Substitutions in a minibinder against a TonB C-terminal domain-containing protein

The target is a TonB C-terminal domain-containing protein from Chitinophagaceae.

Target sequence: MQLVAQRKIRTLFFLLMLAGGGTAFAQQNDSVYVRVDSFPLNTGDLAFNAALDDPGFTVCNSKIVFQYYNTGSYYKQHKREIEHYFKNSYKPVVDPAGGNGYLTIRFIINCSGQTGRFRVYELNTQYQPVKFDPRIASRLLKLTKELRGWQPAVYKDKNYDSYQYITFKLNKGGIACVLP

Starting binder sequence: SKDAEILLKQMKKAVKDGDFDLLDIIIRIFADIPGDSSPEDIQKKKDFALKHKDFFFKYGYGDYYDAVVNL

Predicted starting complex, target first:
């Protein structure tokens, strides 16, 4: 069985796509894998958007931005504390008609451990894009922006930028659980 | 099932619209296992992944496929 912990060689990924179609060779167990290719499914780019983003937040090297699971899972090691923070700090929006589904916040942790480039995605329980009461997104986004202690991705003793996401499973505007 | 048809429709719509950020979000949520998941819910995810293996590999989600089918 391949170790799927994002071990990867970019050339092998390309060759597996061409040679095997659907074969699952893909996995190694280490954090040296960096997905920086132009594969059409690369969804990691969070380009600067002047309408949304703090211009004071900078990406250190836009050519090398790690996925959170390629770099040893700072989030995973602190998952319980992070979930506690949100559950204790988030004031639920009491709205019996709304707030069932998933709210995802994607962002960058830069090489200095600062966060930026936040994007919010709201899906109902049927994975359809929806808009919840805007206080839900604004409160969760504020708490996410205030969360501190993020560590930069480290590879060969250097700090890099990484993508992170946090998904809130919502029940009637309250947090049922935090994912991943 | 009807839930599986809706999920597949949303995945395909994201691809058709070129909204690969949305596709990634849907796949990540699908592959995540909430702490309140029943064995039946987990089996439904495994069945869906097995049935639609080609979709996962076509769009670069083979590692998510492997993670789900080995739950």
């Amino acid at each position: 069985m391949q170790l799927v912990a994002q071990r990867k060689i970019r050339t092998l990924f390309f060759l597996l796509m061409l040679a095997g179609g659907g074969t699952a060779f893909a996995q190694q167990n280490d954090s040296v894998y960096v997905r920086v290719d132009s594969f059409p499914l690369n969804t990691g780019d969070l380009a600067f958007n002047a309408a949304l983003d703090d211009p004071g937040f900078t990406v250190c090297n836009s050519k090398i931005v790690f996925q959170y699971y390629n770099t040893g899972s700072y989030y995973k090691q602190h998952k319980r504390e992070i979930e506690h923070y949100f559950k204790n700090s988030y004031k639920p929006v009491v709205d019996p008609a709304g707030g069932n589904g998933y709210l995802t916040i994607r962002f960058i942790i830069n090489c200095s451990g600062q966060t930026g480039r936040f994007r919010v995605y709201e899906l109902n329980t049927q994975y359809q894009p929806v808009k919840f009461d805007p206080r839900i997104a604004s409160r969760l986004l504020k708490l996410t922006k205030e969360l501190r202690g993020w560590q930069p991705a480290v590879y060969k003793d250097k700090n890099y930028d990484s993508y992170q996401y946090i998904t809130f499973k919502l029940n009637k505007g309250g947090i049922a659980c935090v994912l991943p | 099932s009807k839930d599986a048809e809706i999920l597949l429709k949303q995945m395909k719509k994201a691809v058709k619209d070129g909204d690969f950020d949305l596709l990634d979000i849907i796949i990540r949520i699908f592959a995540d296992i909430p702490g309140d998941s029943s064995p039946e819910d987990i089996q439904k995810k495994k069945d869906f992944a097995l049935k639609h293996k080609d979709f996962f590999f076509k769009y670069g989600y083979g590692d998510y496929y492997d993670a789900v089918v080995n739950l």

All structures and outcomes here are computed predictions, and no binding has been measured.

1. The starting design is the template, the best design so far, and receives Ile25His, Arg28Tyr, Phe57Ile and Lys58Phe. In helix 2, Ile25 rests against target Thr104 and Tyr121, while Arg28 hydrogen-bonds to target Gln67 and lies against Tyr165. Phe57 and Lys58, in helix 3, make no consistent target contact. With these substitutions installed, the binder is predicted to be far inferior. It cannot be placed reliably on the target, so there are no contacts to interpret. Disturbing helix 2 is a plausible cause, but no substitution is isolated.

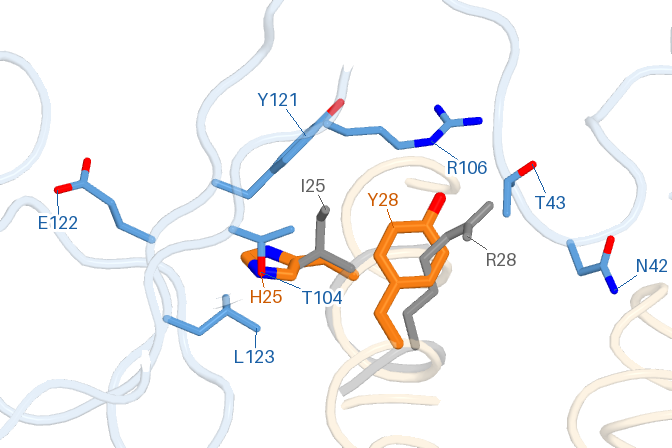
Ile25His and Arg28Tyr near target Thr104, Arg106 and Tyr121, with old side chains gray, new ones orange and target residues blue. The close-ups each come from a single predicted structure, whose polar contacts are dashed; the text counts only contacts that most of the models share.

2. Gly35Asp alters a loop residue that has no stable contact with the target. Once it is introduced, the modelled interaction strengthens, and this variant becomes the template. The binder shifts, but Asp35 has no stable partner either, so the contacts do not explain the gain. Replacing glycine may restrict the loop's flexibility.

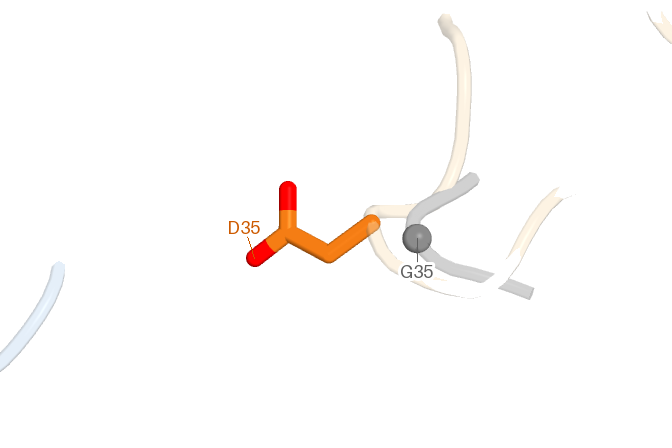
Gly35Asp, with no target residue near enough to draw.

3. Leu7Phe enlarges a helix 1 side chain that sits against target Tyr127. The predicted outcome is a strongly destabilized complex, and the template stays. Phe7 still meets Tyr127, but the binder moves and its Phe20 loses target Pro40. The rigid ring probably fits this spot less well than leucine does.

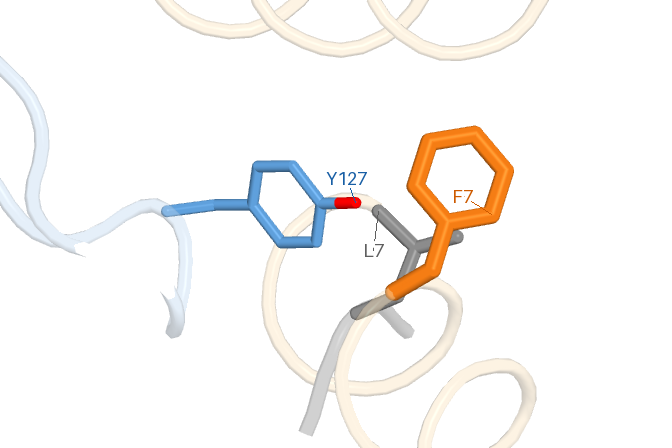
Leu7Phe beside target Tyr127.

4. This variant combines Leu7Phe, Asp24Ile, Arg28Ala and Lys58Tyr. In the template, Leu7 contacts target Tyr127, Arg28 engages target Gln67 and Tyr165, and Asp24 (helix 2) and Lys58 graze target Thr43 and Ser38, respectively. Its computed binding is much weaker than the template's. Ala28 keeps the Tyr165 contact without the Gln67 hydrogen bond, and the other new side chains only brush the target. Binder Asp21 loses its hydrogen bond to the target Gly44 backbone, and binder Pro34 leaves target Cys177. Leu7Phe, damaging alone, could account for much of the decline.

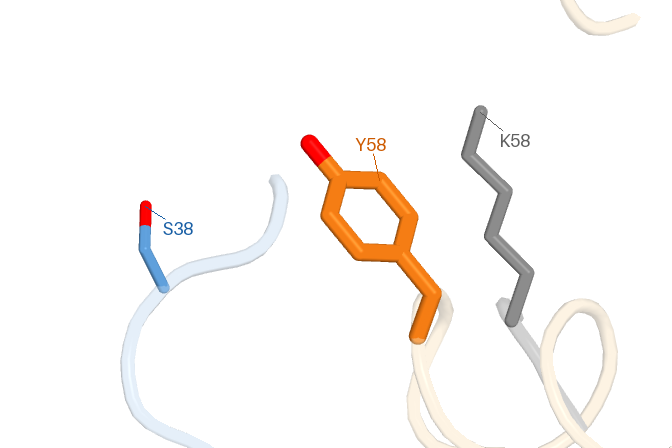
Lys58Tyr beside target Ser38.

5. Gln10Leu and Asp24Pro replace a helix 1 residue lying against target Tyr127 and a helix 2 residue just reaching target Thr43. Against this target, the pair is predicted to be highly unfavorable. The binder adopts a different pose, with Leu10 on target Tyr127 and Pro24 on target Tyr165. Proline lacks a backbone amide hydrogen and may distort helix 2, though its effect cannot be separated from that of Leu10.

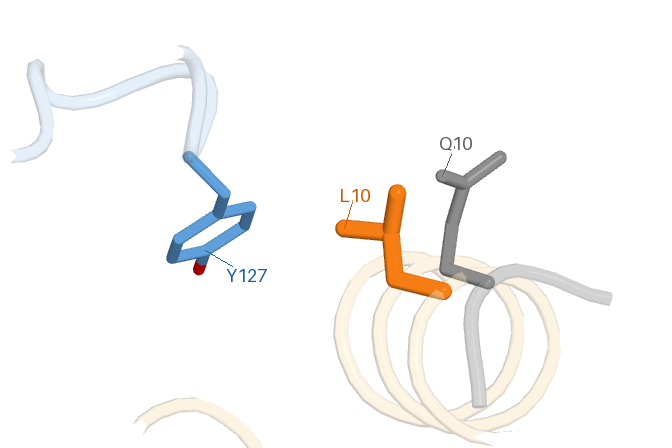
Gln10Leu beside target Tyr127, with the old binder superimposed on the new pose.

6. Arg28Ile and Pro34Val change the residue that engages target Gln67 and Tyr165 and the loop proline resting on target Cys177. With both installed, the binder is expected to be markedly inferior. Ile28 retains the Tyr165 contact, but its side chain cannot hydrogen-bond. Val34 only skims Cys177, and binder Asp21 loses target Gly44. Lost polar contacts and a looser loop may both contribute.

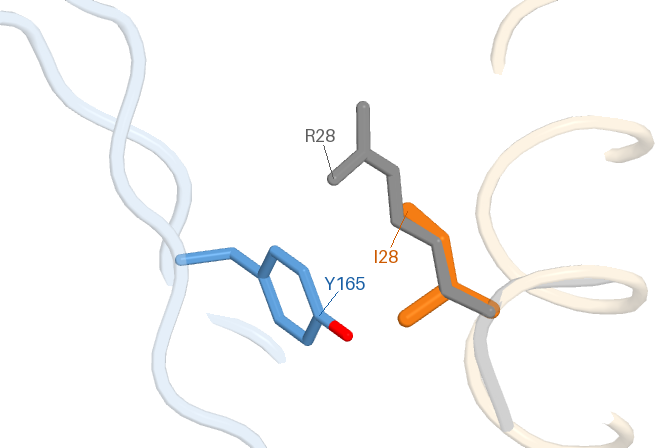
Arg28Ile beside target Tyr165, with the old binder overlaid on the new pose.

7. Asp21Glu lengthens the helix 2 residue that hydrogen-bonds to the backbone of target Gly44. Once it is introduced, the predicted interaction persists essentially unaltered, and the template keeps Asp21. Glu21 forms a salt bridge with target Arg106 and both hydrogen-bonds to and leans on target Tyr121. The longer acid appears to trade one set of contacts for another of similar value.

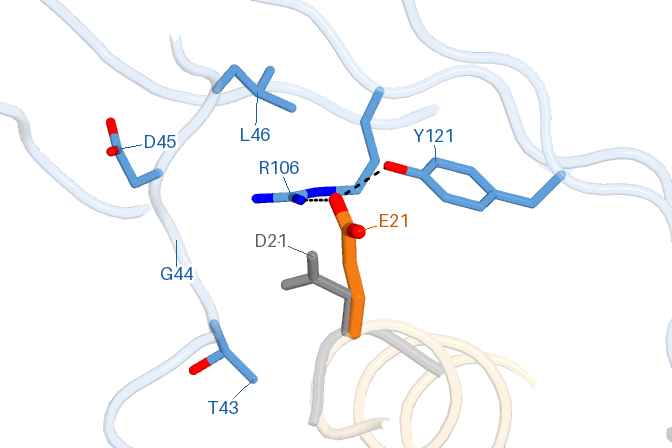
Asp21Glu among target Gly44, Arg106 and Tyr121.

8. Ile6Leu and Gly60Phe alter a helix 1 residue touching target Gln126 and a loop glycine grazing target Phe39. Their computed outcome is a destabilized complex. The binder sits differently, with Leu6 reaching target Gln126 and Tyr127 and Phe60 finding no lasting partner. The loop may need glycine's backbone freedom, but either substitution could be responsible.

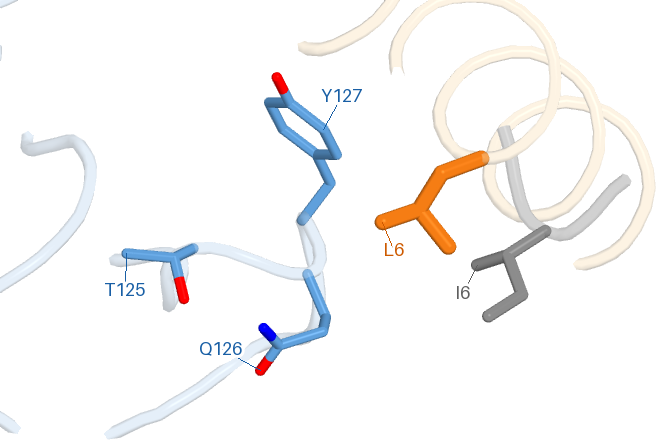
Ile6Leu beside target Thr125, Gln126 and Tyr127.

9. This variant carries Pro34Ala and Tyr61Phe. Pro34 contacts target Cys177, and Tyr61, in helix 4, contacts target Phe39. Modelled binding is weaker than that of the template. Neither new residue holds a target contact. The hydrogen bond to target Tyr165 passes from binder Asp32 to Asp24, and binder Asp63 gains a salt bridge with target Arg10. These gains apparently fail to offset the lost packing.

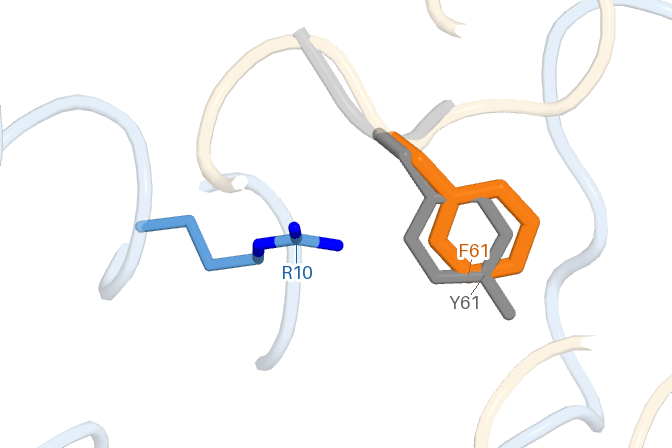
Tyr61Phe near target Arg10, with the old binder superimposed on the new pose.

10. Tyr61Leu alone removes the ring that lies against target Phe39. The prediction for this substitution is unfavorable. Leu61 makes no consistent contact, and binder Asp32 loses its hydrogen bond to target Tyr165, although binder Arg28 gains target Tyr68. Since phenylalanine also loses the Phe39 contact, hydrophobicity alone may be insufficient at position 61.

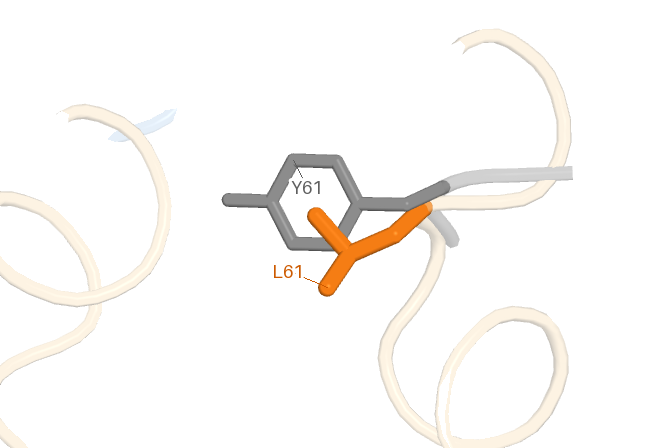
Tyr61Leu, with the old binder overlaid on the new pose and no target residue near enough to draw.

11. Ala67Phe adds bulk at a helix 4 position with no stable target contact. With it installed, the binder is predicted to be inferior. Phe67 gains no stable partner, the pose shifts, and binder Pro34 loses target Cys177. The effect seems indirect, perhaps arising from the binder's own packing.

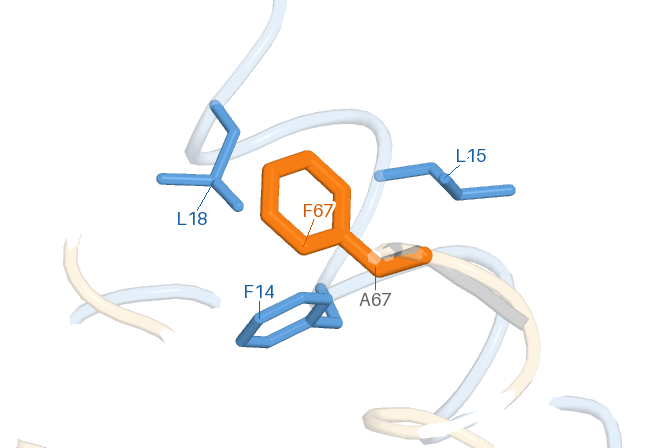
Ala67Phe near target Phe14, Leu15 and Leu18, with the old binder superimposed on the new pose.

12. Ala14Tyr and Asp32Asn come together. Ala14, in helix 1, has no regular target partner, while loop residue Asp32 hydrogen-bonds to target Tyr165 and touches Leu179 and Pro180. Once both are introduced, the computed interaction strengthens, and they join Gly35Asp in the template. Tyr14 hydrogen-bonds to the backbone of target Tyr127 and rests on Pro129, while Asn32 keeps only Leu179. Binder Asp21 and Leu22 gain target Tyr121, although Leu22 loses target Leu123 and binder Pro34 loses target Cys177. Tyrosine plausibly spans a gap that alanine cannot, but the gain belongs to the pair.

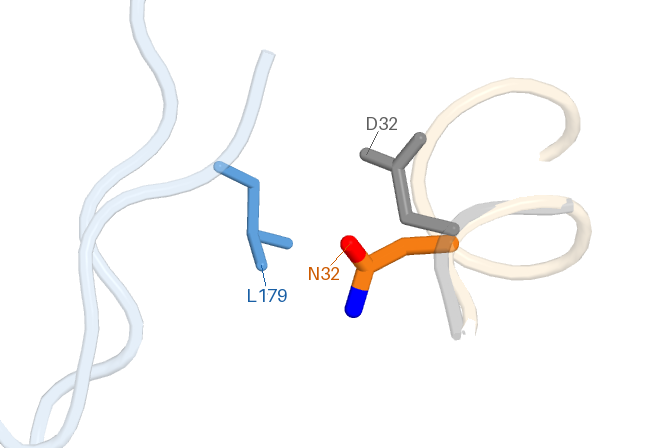
Asp32Asn beside target Leu179, with the old binder overlaid on the new pose.

13. Ile25Met replaces the branched helix 2 side chain nestled against target Thr104, Tyr121 and Tyr165. The predicted outcome is a less stable complex. Met25 contacts target Asn42, Tyr121 and Leu123, and binder Asp21 loses its polar links to target Gly44, Arg106 and Tyr121. Despite new contacts from binder Leu22 and Asn32, the longer, flexible methionine seems to seat helix 2 less well.

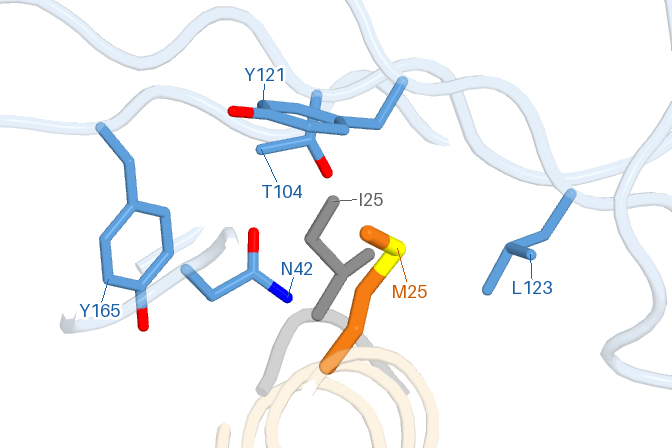
Ile25Met among target Asn42, Thr104, Tyr121, Leu123 and Tyr165.

14. Asp24Asn removes the charge from a residue that now hydrogen-bonds to target Tyr165. This variant's expected binding is on par with the template's, and Asp24 stays. Asn24 keeps the hydrogen bond, which suggests that the charge matters little here.

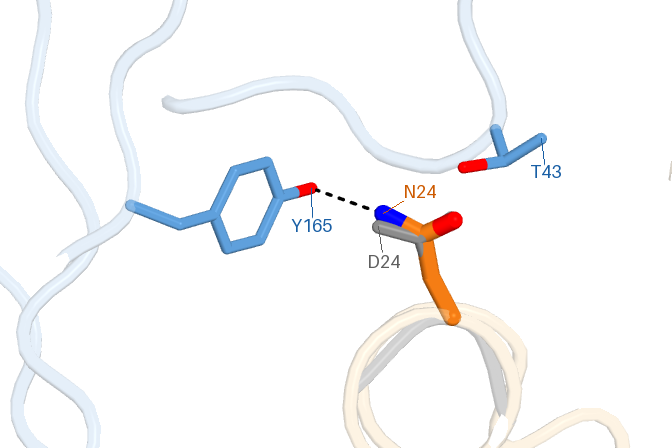
Asp24Asn near target Thr43 and Tyr165, with the old binder superimposed on the new pose.

15. This variant combines Gln10Arg, Ile33Pro, Lys45Arg and Tyr64Gln. Gln10 lies against target Tyr127 and hydrogen-bonds to its backbone, and Tyr64, in helix 4, contacts target Tyr69. Ile33 (loop) and Lys45 (helix 3) have no lasting target contacts. The set is predicted to be favorable, and all four enter the template. Binder Arg10 lies along target Tyr127 and Gln128 without the hydrogen bond. Pro33 grazes target Leu179, Gln64 just reaches Tyr69, and Arg45 remains unengaged. Binder Pro34 regains target Cys177 and binder Asp35 forms a salt bridge with target Lys79, while helix 2 gives up some contacts with target Tyr121 and Tyr165. Proline may stiffen the loop in a useful shape, though no substitution is tested alone.

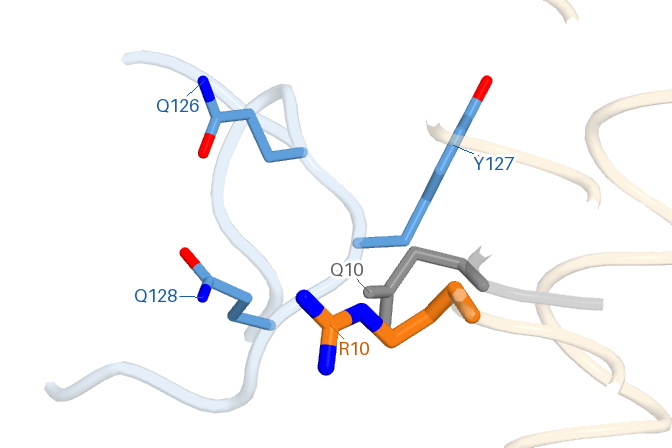
Gln10Arg beside target Gln126, Tyr127 and Gln128.

16. Asp24Glu extends a side chain that now rests against target Thr43. With it installed, the binder is predicted to be inferior. Glu24 hydrogen-bonds to and lies against target Tyr68 and forms a salt bridge with target Arg106, and binder Phe20 gains target Asn42. These added contacts do not explain the decline; ordering and desolvating a longer acid may cost more than they return.

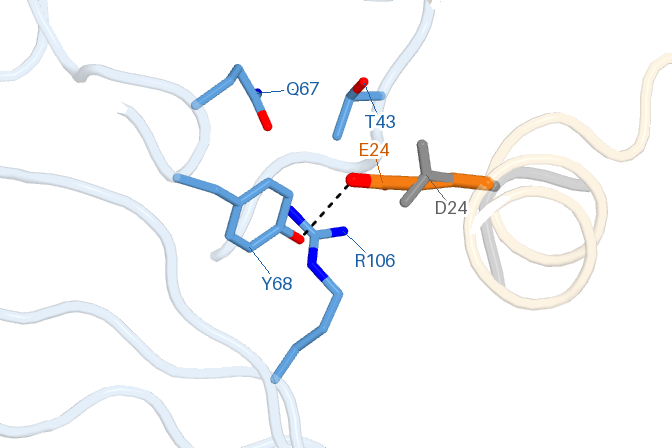
Asp24Glu among target Thr43, Gln67, Tyr68 and Arg106.

The best design is variant 15, which carries Gln10Arg, Ala14Tyr, Asp32Asn, Ile33Pro, Gly35Asp, Lys45Arg and Tyr64Gln. It is predicted to bind far better than the starting design, and its interface is modelled with confidence.

Final binder sequence: SKDAEILLKRMKKYVKDGDFDLLDIIIRIFANPPDDSSPEDIQKRKDFALKHKDFFFKYGYGDQYDAVVNL

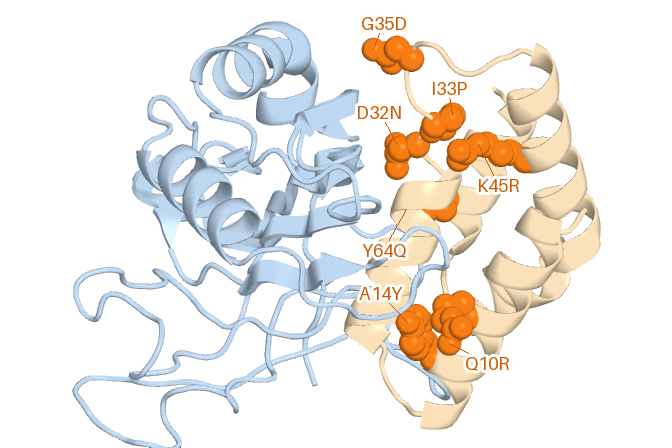
The final complex, with the target pale blue, the binder pale orange and side chains that differ from the start shown as orange spheres.

The predictions favor a binder that lays helix 2 across the target's strands. Binder Ile25 sits on target Thr104 and Tyr121, where a compact, branched hydrophobe appears to suit. Binder Ile29 covers target Tyr102 and Thr167, and binder Arg28 lies against target Tyr68 and Tyr165. Position 21 accepts either acid near target Arg106, while position 24 does best with a short polar residue, aspartate or asparagine.

Around target Tyr127, the favored design uses Leu7 and Ile26 for aliphatic packing, Arg10 for its long side chain and Tyr14 for a hydrogen bond to the backbone, with Ile6 on neighboring target Gln126. Its loop sets Asn32 and Pro34 against target Cys177, Leu179 and Pro180, and pairs Asp35 with target Lys79. Of the retained substitutions, only Gly35Asp shows a predicted benefit on its own.

The predictions disfavor phenylalanine at binder positions 7 and 67, glutamate at 24, methionine at 25 and leucine at 61. Variants that replace binder Arg28 or Pro34, or put proline in helix 2, also fare worse, though always alongside other substitutions. Extra contacts at one position do not ensure better predicted binding, so each substitution is best judged across the whole interface.